Minibinder variants against a Clostridium universal stress protein

The target was a predicted universal stress protein from Clostridium, or possibly one domain of it.

Target sequence: MTKRKILIPVDGTDRSMHSLDWIKKLFEKDEIQVTLMNVVEMFMAKDTMIKDKMYRAQQISHRVLDKAEKELDGYEVEKYLTFGYADDKILKKAEQDKFDMIVMTRSTKTALDRMIGSVTSKIIKNANTLVAIIPE

Starting minibinder sequence: SNEEKVDAALKKIKKAAKEAGEELNISELLIAMMMYFGFGVSVDKLTKLQKYAEEKGLTEKELKKIIKELLDNPDNIDAFIEEILENQ

Folding the sequences together gives this model.
Amino acid sequence: MTKRKILIPVDGTDRSMHSLDWIKKLFEKDEIQVTLMNVVEMFMAKDTMIKDKMYRAQQISHRVLDKAEKELDGYEVEKYLTFGYADDKILKKAEQDKFDMIVMTRSTKTALDRMIGSVTSKIIKNANTLVAIIPE
Amino acid sequence: SNEEKVDAALKKIKKAAKEAGEELNISELLIAMMMYFGFGVSVDKLTKLQKYAEEKGLTEKELKKIIKELLDNPDNIDAFIEEILENQ
């Protein structure tokens, strides 16, 4: 039996965690394997404490991925991190590993929303993979 | 070339650290280089690679070689990292 490969980008917001609730409602544990993906925003700020920013970014990413993994207890889960622009990295990962579906939430109410309307739109426009958008 | 990209990135990272009043150890340089090039990796393999770099006391030359190999093999980063960990 071949499990469906599901890519779930997570950012630590309650909204991104709602994707996990829907996954549990839609799929049994033996039907899917999940890659939880966190994209750490790239920054090379010359005027900041580079060590603190590197450490904080890694700690936040680990906490986000660990929390999401715990919500999917019993599912086959891989935790994956990368650095860069979310749309580019999500599309690349989905193509490279031949995911069956990308599951995302629509972000509508944060400062990131003004930029991420662009991320979700770019994923929908450019993905060669099924894209599921989880409502709020 | 990828070797030139690695050399340039290392110089930029070290310059940024110096301007911030910091000196990065080899494990911190590894992470900064991975952030710079936007490498993706499973969390478990990244943790193991950081420990490997610290415990072996990798030189900058060895670090640059690892990063160049990752740039040369962008589709198989996790597999290449596992190979490094198993062979050393």
């Amino acid at each position: 039996m071949t499990k469906r490969k599901i890519l779930i980008p997570v950012d630590g917001t309650d909204r991104s965690m709602h994707s996990l609730d829907w996954i549990k409602k839609l799929f049994e544990k033996d039907e899917i394997q999940v890659t939880l993906m966190n994209v750490v925003e790239m920054f090379m700020a010359k005027d900041t404490m580079i060590k603190d920013k590197m450490y904080r970014a890694q700690q936040i990413s680990h906490r986000v991925l660990d929390k999401a993994e715990k919500e999917l207890d019993g599912y086959e889960v891989e935790k994956y991190l990368t650095f860069g622009y979310a749309d580019d990295k999500i599309l690349k990962k989905a193509e490279q590993d031949k995911f069956d579906m990308i599951v995302m939430t629509r972000s509508t109410k944060t400062a990131l929303d003004r930029m991420i309307g662009s991320v979700t739109s770019k994923i929908i426009k450019n993905a060669n993979t099924l894209v599921a958008i989880i409502p709020e | 070339s990828n070797e030139e990209k690695v050399d340039a990135a290392l110089k930029k990272i070290k310059k940024a650290a110096k301007e911030a009043g910091e000196e990065l150890n080899i494990s911190e340089l590894l992470i900064a280089m991975m952030m710079y090039f936007g490498f993706g990796v499973s969390v478990d393999k990244l943790t193991k690679l950081q420990k490997y770099a610290e415990e072996k006391g990798l030189t900058e030359k060895e670090l640059k070689k690892i990063i160049k190999e990752l740039l040369d093999n962008p589709d198989n980063i996790d597999a290449f990292i596992e190979e490094i960990l198993e062979n050393q």

All structures and binding effects described here were computed, not measured.

Variant 1 made G38W and G40V in a binder loop. Both glycines had hydrogen-bonded through their backbones to target T82, and G38 also to target K89. The variant scored far below its parent, the starting design, and had no reliable binding pose. One or both side chains may have disturbed the loop's close approach to the target, but their effects could not be separated.

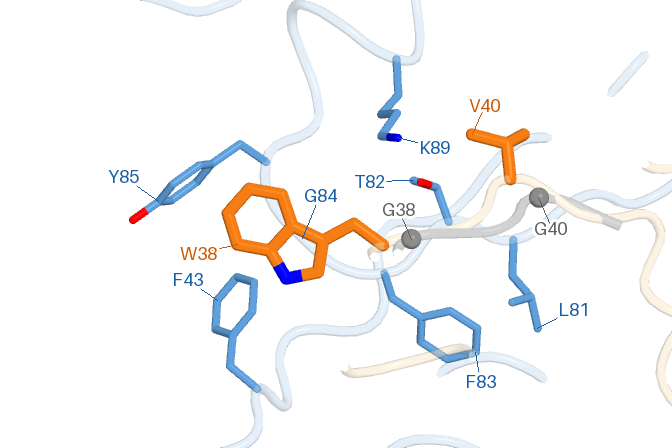
G38W and G40V are shown near target T82, F83 and K89, with old side chains in gray, new ones in orange and target residues in blue. Throughout, dashed lines are the polar contacts of just the one model drawn; only those that persist from model to model count as bonds in the text.

Variant 2 carried E19F, I31A and V43L. E19 in helix 1 had no lasting contact, while I31 in helix 2 lay against target M54 and Q58. V43 in helix 3 touched target H62, K79 and L81 and paired its backbone with that of K79. Predicted affinity decreased. The binder could not be placed with confidence, perhaps partly because alanine left M54 and Q58 poorly covered.

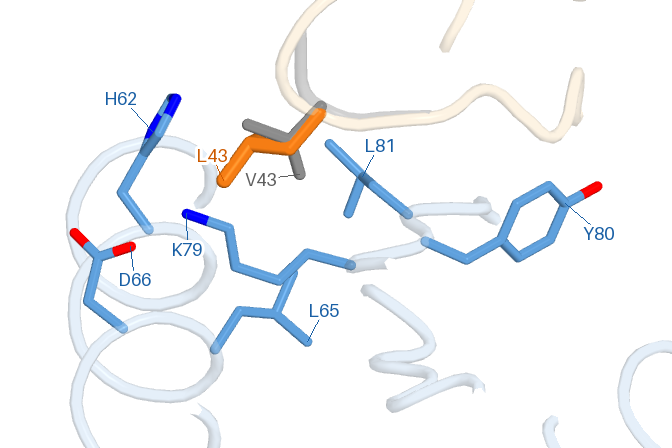
V43L is shown among target H62, L65, K79 and L81.

Variant 3 combined M34V, Y36M and D75S. In helix 2, M34 had grazed target F83, and Y36 target M42 and M44, while loop residue D75 hydrogen-bonded to target Q96. The ranking was essentially unchanged, and the parent was kept. V34 rested on F83, M36 had no regular partner, and S75 touched Q96 and bonded to it through the backbone. These exchanges may have been minor or may have offset one another.

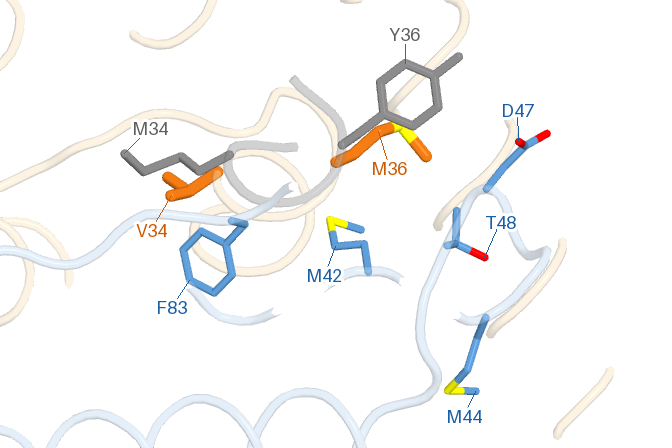
Y36M and M34V are shown with target M42, M44 and F83.

Variant 4 introduced E28Q, Y36V and G40P. E28 in helix 2 had formed a salt bridge with target K51, Y36 made only glancing contacts, and G40 bonded to target T82. The calculation strongly disfavored the combination and gave no dependable pose. Proline restricts the backbone and lacks an amide hydrogen, and glutamine cannot form a salt bridge, so either could have contributed.

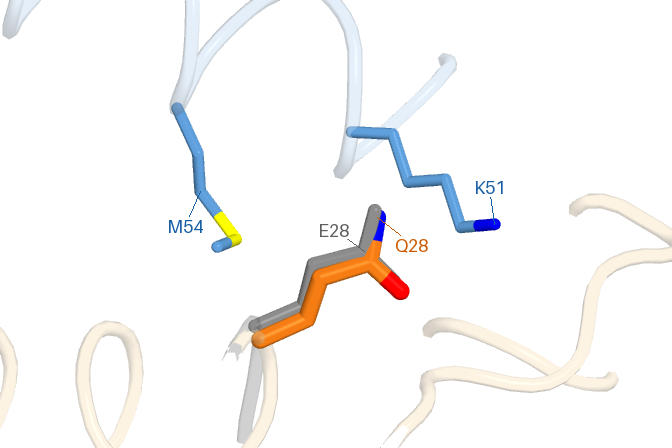
E28Q is shown near target K51 and M54, with the variant laid onto the parent's pose.

Variant 5 changed loop positions with E23W, G40D and S42Y. The backbones of E23 and G40 had bonded to target K51 and T82, respectively, and S42 brushed target E78, K79 and Y80. Predicted binding was much weaker. No trustworthy complex emerged to explain this, although burying aspartate's charge against the target strand could have been costly.

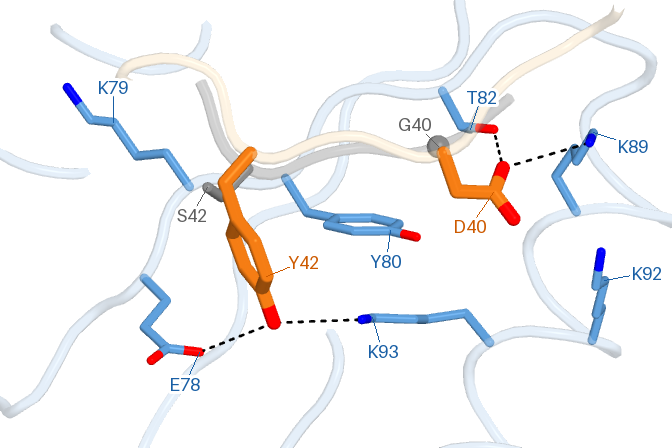
G40D and S42Y are shown with target E78, Y80, T82 and K89.

Variant 6 made only E19D, shortening a helix 1 side chain with no regular target partner. It scored level with the parent and was not retained. D19 likewise stayed out of contact, and a new contact between binder A20 and target T48 brought no evident benefit.

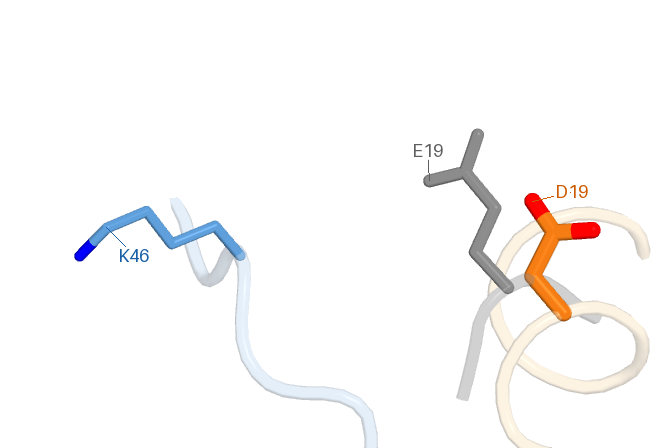
E19D is shown with target K46.

Variant 7 contained K12L, I31K and V43T. K12 in helix 1 had no persistent contact, whereas I31 covered target M54 and Q58, and V43 met target H62, K79 and L81. The variant ranked lower, and its placement was uncertain. Putting charged or polar groups at these hydrophobic packing positions was a plausible cause.

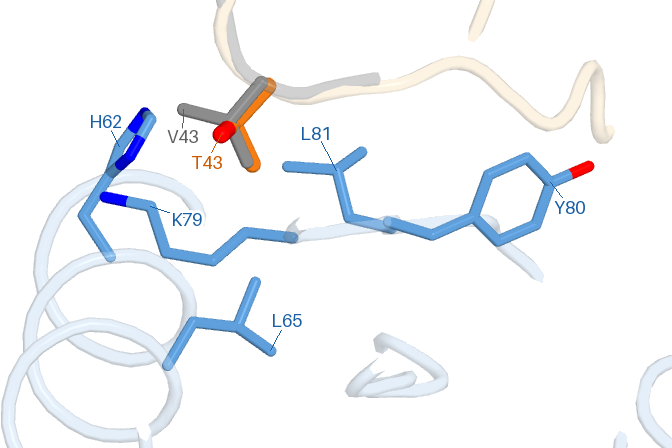
V43T is shown among target H62, K79 and L81.

Variant 8 brought together M35I, G38W and V43Q. M35 in helix 2 had bridged target M54 and F83, G38 bonded to target T82 and K89, and V43 sat against target H62, K79 and L81. Predicted affinity decreased, and no convincing pose was found. This fitted the idea that tryptophan at 38 obstructed the loop, although the other mutations could also have disrupted packing.

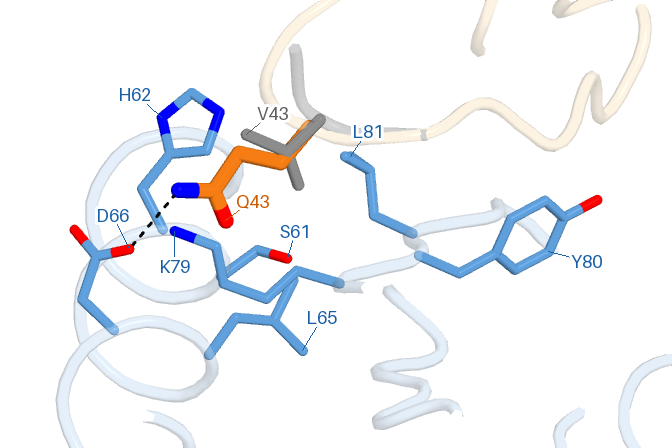
V43Q is shown near target H62, D66, K79 and L81.

Variant 9 made E22V, F37W and T47Y. Loop residue E22 had touched target I50 and K51 and hydrogen-bonded to the K51 backbone. F37 in helix 2 had no stable partner, and T47 in helix 3 just reached target H62. The variant scored below the parent. V22 kept only the packing against K51, W37 grazed target K89, and Y47 made no lasting contact. Removing an acidic group near the target lysine may have mattered.

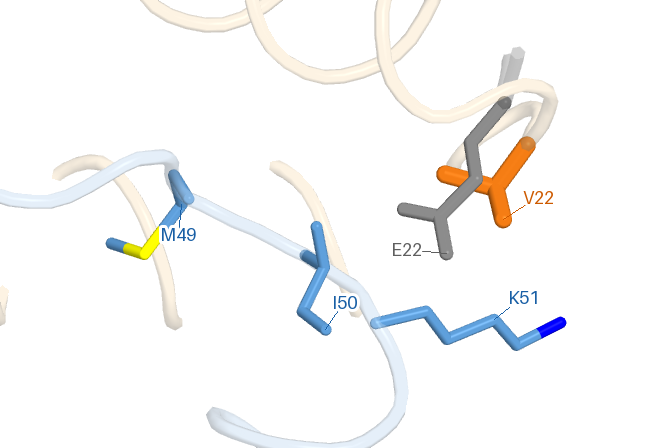
E22V is shown beside target M49, I50 and K51.

Variant 10 paired F39L with V43E. The backbone of loop residue F39 had bonded to target T82, and V43 lay against target H62, K79 and L81. Predicted binding was about the same, so the parent remained. L39 only skimmed target T82 and F83. E43 preserved valine's packing and backbone pairing and added a hydrogen bond to H62 and a salt bridge to K79, but approached the like charge of target D66. Gains and penalties may have cancelled.

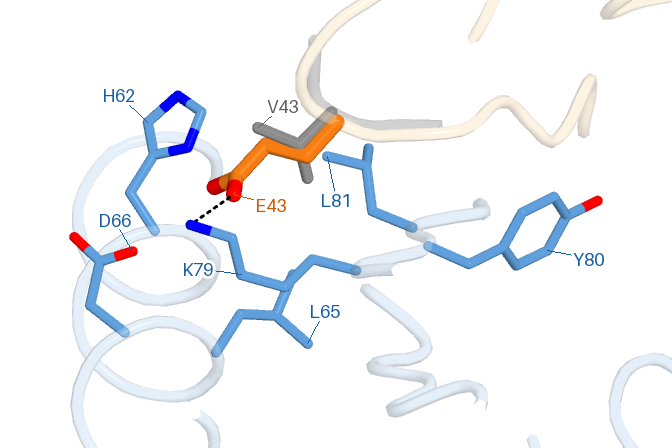
V43E is shown with target H62, D66, K79 and L81.

Variant 11 carried K5E, E22I and V43I. K5 in helix 1 lacked a steady partner, E22 engaged target I50 and K51, and V43 touched target H62, K79 and L81. This set was disfavored by the calculation. I22 retained only packing against K51. I43 additionally reached target L65, and binder A20 met target T48, but binder G38 lost its bond to target T82 and binder L46 left L81. The added packing apparently did not repay these losses.

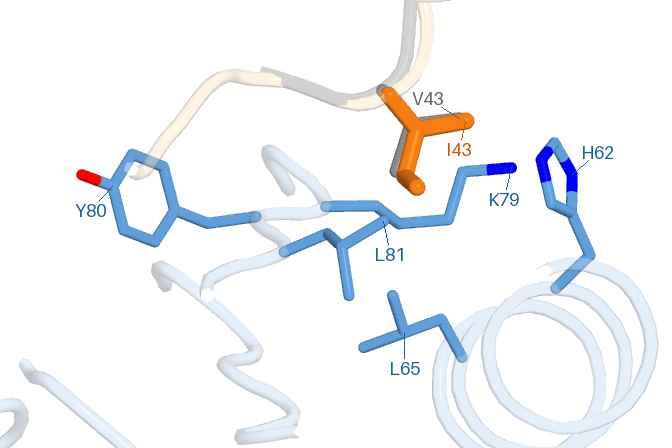
V43I is shown among target H62, L65, K79 and L81.

Variant 12 used E22Y and E28Q to replace the glutamates that bonded to the backbone and side chain of target K51. Predicted binding was weaker. Both new residues still touched K51, but the hydrogen bond, the salt bridge and the contact with target I50 were gone. This suggested that the lysine was better served by acidic neighbors than by packing alone.

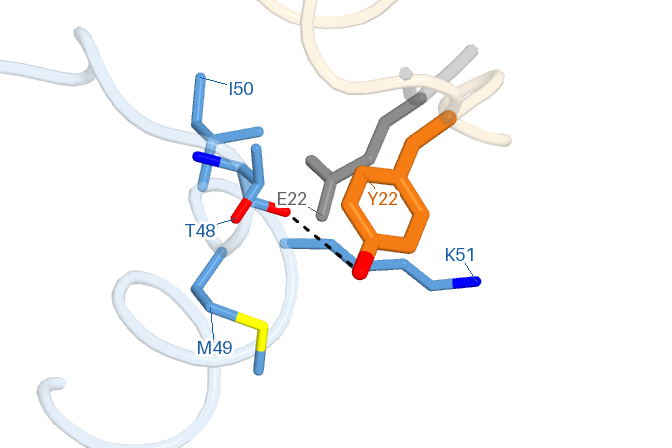
E22Y is shown near target M49, I50 and K51.

Variant 13 made the single mutation M34F in helix 2, where methionine had only brushed target F83. It ranked higher and became the parent. F34 packed against F83, while binder D75 lost its hydrogen bond to target Q96. Valine had also reached F83 in variant 3 without a net gain, so the broader aromatic surface was the likely advantage.

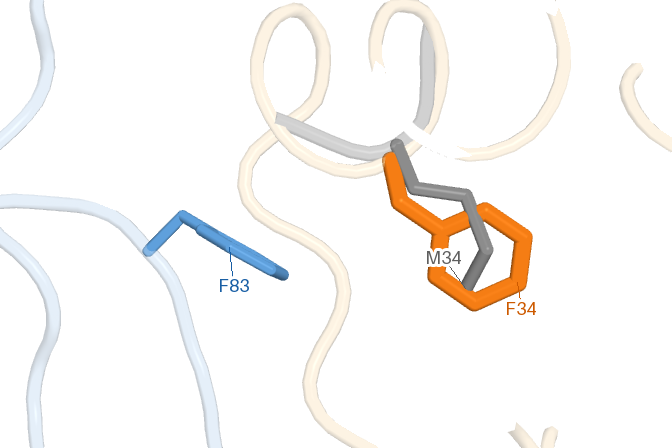
M34F is shown beside target F83.

Variant 14 added G38W and V43D to this parent. G38 had bonded to target T82 and K89, and V43 fitted against target H62, K79 and L81. Predicted affinity decreased sharply. As in the other G38W variants, no reliable pose remained, again pointing to bulk at 38, though aspartate near target D66 could have added a penalty.

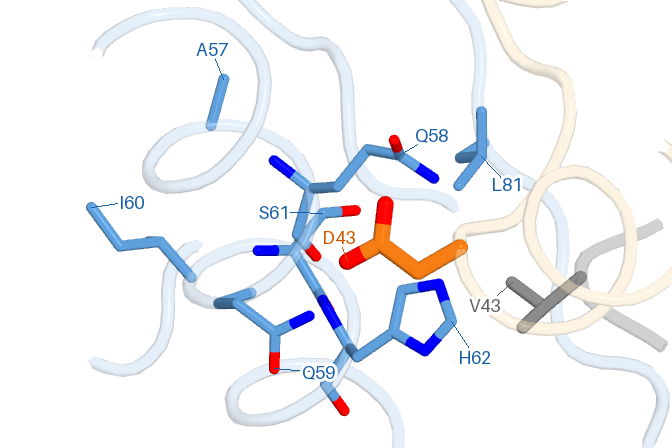
V43D is shown with target Q58, H62 and L81, with the variant laid onto the parent's pose.

Variant 15 introduced V41L and S42Y in the loop before helix 3. V41 had paired its backbone with target L81, and S42 touched target E78. The calculation favored the pair, and both were carried forward. L41 kept the backbone pairing, while Y42 lay against target E78 and Y80 and hydrogen-bonded to target K93 and D97. A close approach between the like charges of binder D78 and target E78 also disappeared. Tyrosine's reach offered a plausible explanation, but neither mutation was tested alone.

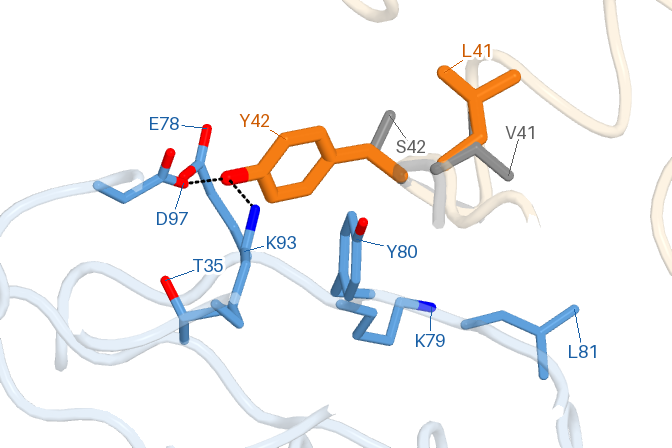
S42Y and V41L are shown with target E78, Y80, L81, K93 and D97.

Variant 16 combined G40I with the reversions L41V and Y42S. G40 and L41 had made backbone bonds to target T82 and L81, and Y42 reached target E78, Y80, K93 and D97. The variant scored above the parent and replaced it. I40 packed against target T82, K89, K92 and K93 in place of glycine's hydrogen bond, V41 kept its pairing, and S42 touched Y80. Binder V43 and D78 also gained contacts with Y80. Binder L24 met target M54 as binder I31 left it, and binder A20 lost target T48.

Because the reversions restored variant 13 everywhere except position 40, the gain over that design belonged to G40I. Isoleucine probably suited the threonine methyl group and the hydrocarbon stems of the lysines. Glycine was therefore not required here, which made G38W the likelier culprit in variant 1.

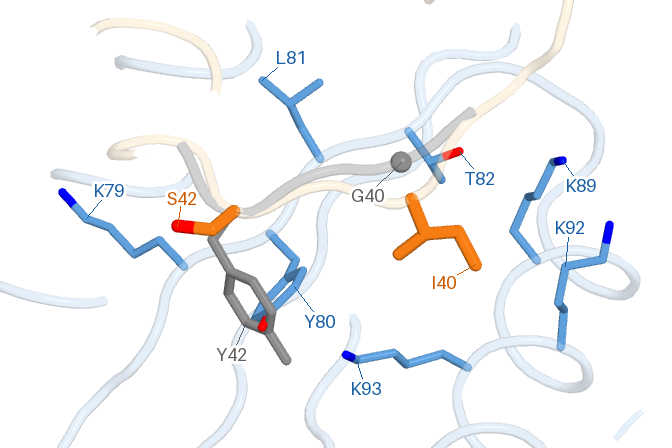
G40I and Y42S are shown with target Y80, T82, K89, K92 and K93.

Variant 17 made I31L, F37Q and F80I. In the parent, I31 touched only target Q58, F37 grazed target K89, and F80 in helix 5 had no regular target contact. Predicted binding was stronger, and all three mutations were kept. L31 reached target M54 as well as Q58, and binder E28 gained packing and a hydrogen bond with target Y55. Q37 and I80 made no lasting contacts. Leucine's shape may have seated helix 2 better, though indirect effects of the other mutations could not be excluded.

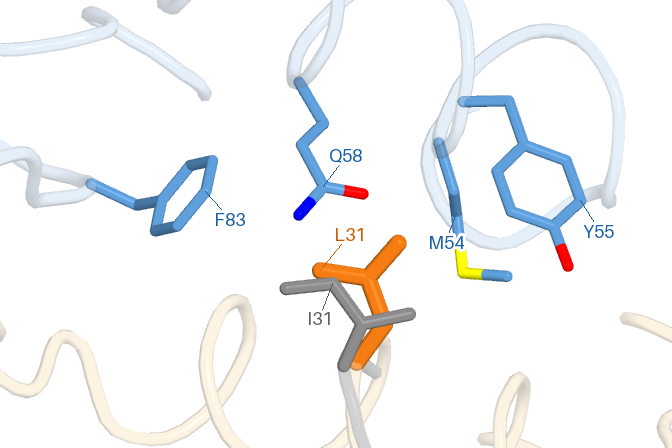
I31L is shown among target M54, Y55, Q58 and F83.

Variant 18 carried E22Y and V43Y. E22 had touched target K51 and bonded to its backbone, and V43 contacted target H62, K79, Y80 and L81. The variant ranked lower. Y22 bonded to the backbones of target M49, I50 and K51, but binder E23 lost its bond to K51. Y43 reached target L65 and hydrogen-bonded to target D66 while giving up Y80 and L81, and binder I40 gained target M37. The new contacts may not have compensated for the lost charge at 22 or the lost strand packing at 43.

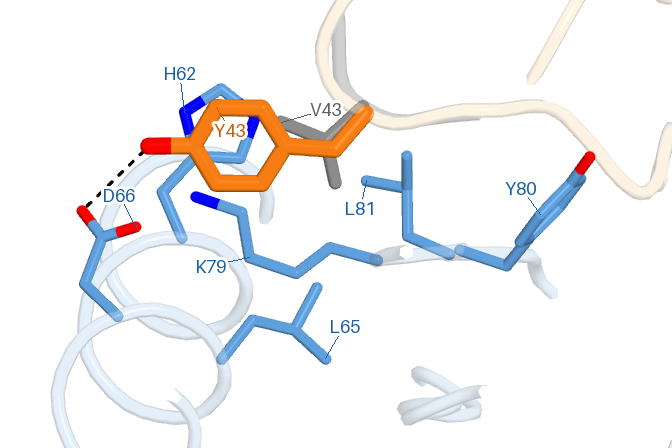
V43Y is shown with target H62, L65, D66, K79, Y80 and L81.

Variant 19 made S42T, where serine had rested on target Y80. Predicted affinity was essentially unchanged, and serine was kept. T42 still touched Y80. Binder I40 gained Y80 and binder D75 bonded to target Q96, but binder V43 lost target Y80 and L81, and binder D78 lost its bond to Y80. The rearrangement appeared to be an even trade.

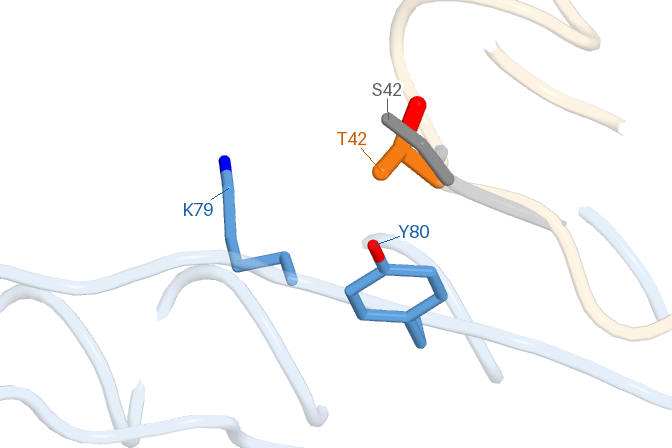
S42T is shown beside target K79 and Y80.

The best design overall was variant 17, which differed from the start by I31L, M34F, F37Q, G40I and F80I. It ranked far higher than the starting design, and its interface was predicted with confidence.

Final sequence: SNEEKVDAALKKIKKAAKEAGEELNISELLLAMFMYQGFIVSVDKLTKLQKYAEEKGLTEKELKKIIKELLDNPDNIDAIIEEILENQ

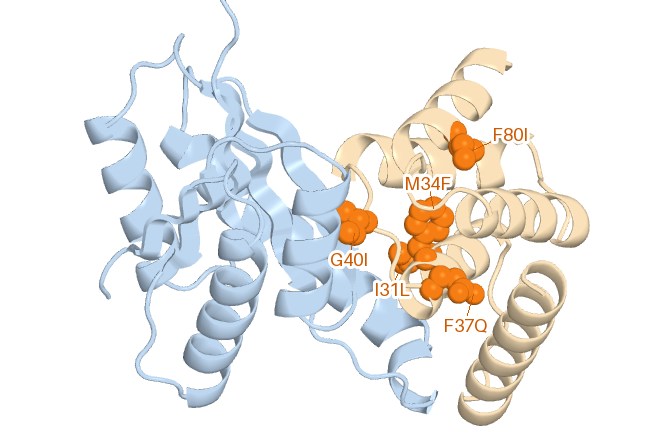
The whole final complex is shown with the target in pale blue, the binder in pale orange and the side chains that differ from the start as orange spheres.

The predictions favored a binder whose residues 38 to 43 made backbone hydrogen bonds along the target strand from K79 to T82, supported by hydrophobic packing. The clearest preferences were an aromatic ring at binder 34 against target F83 and isoleucine at binder 40 against target T82 and the nearby lysines. In the best design, nonpolar binder residues L24, L31, A32 and M35 covered target M54, and acidic binder E22 and E28 flanked target K51. Compact valine suited binder 43, although glutamate was tolerated alongside F39L, and binder 42 accepted serine, threonine or tyrosine beside target Y80.

The calculation disfavored variants with tryptophan at binder 38, proline or aspartate at 40, alanine or lysine at 31, or uncharged replacements for E22 and E28. Each of these came with other mutations, so they were less firmly established as things to avoid than F34 and I40 were as things to keep.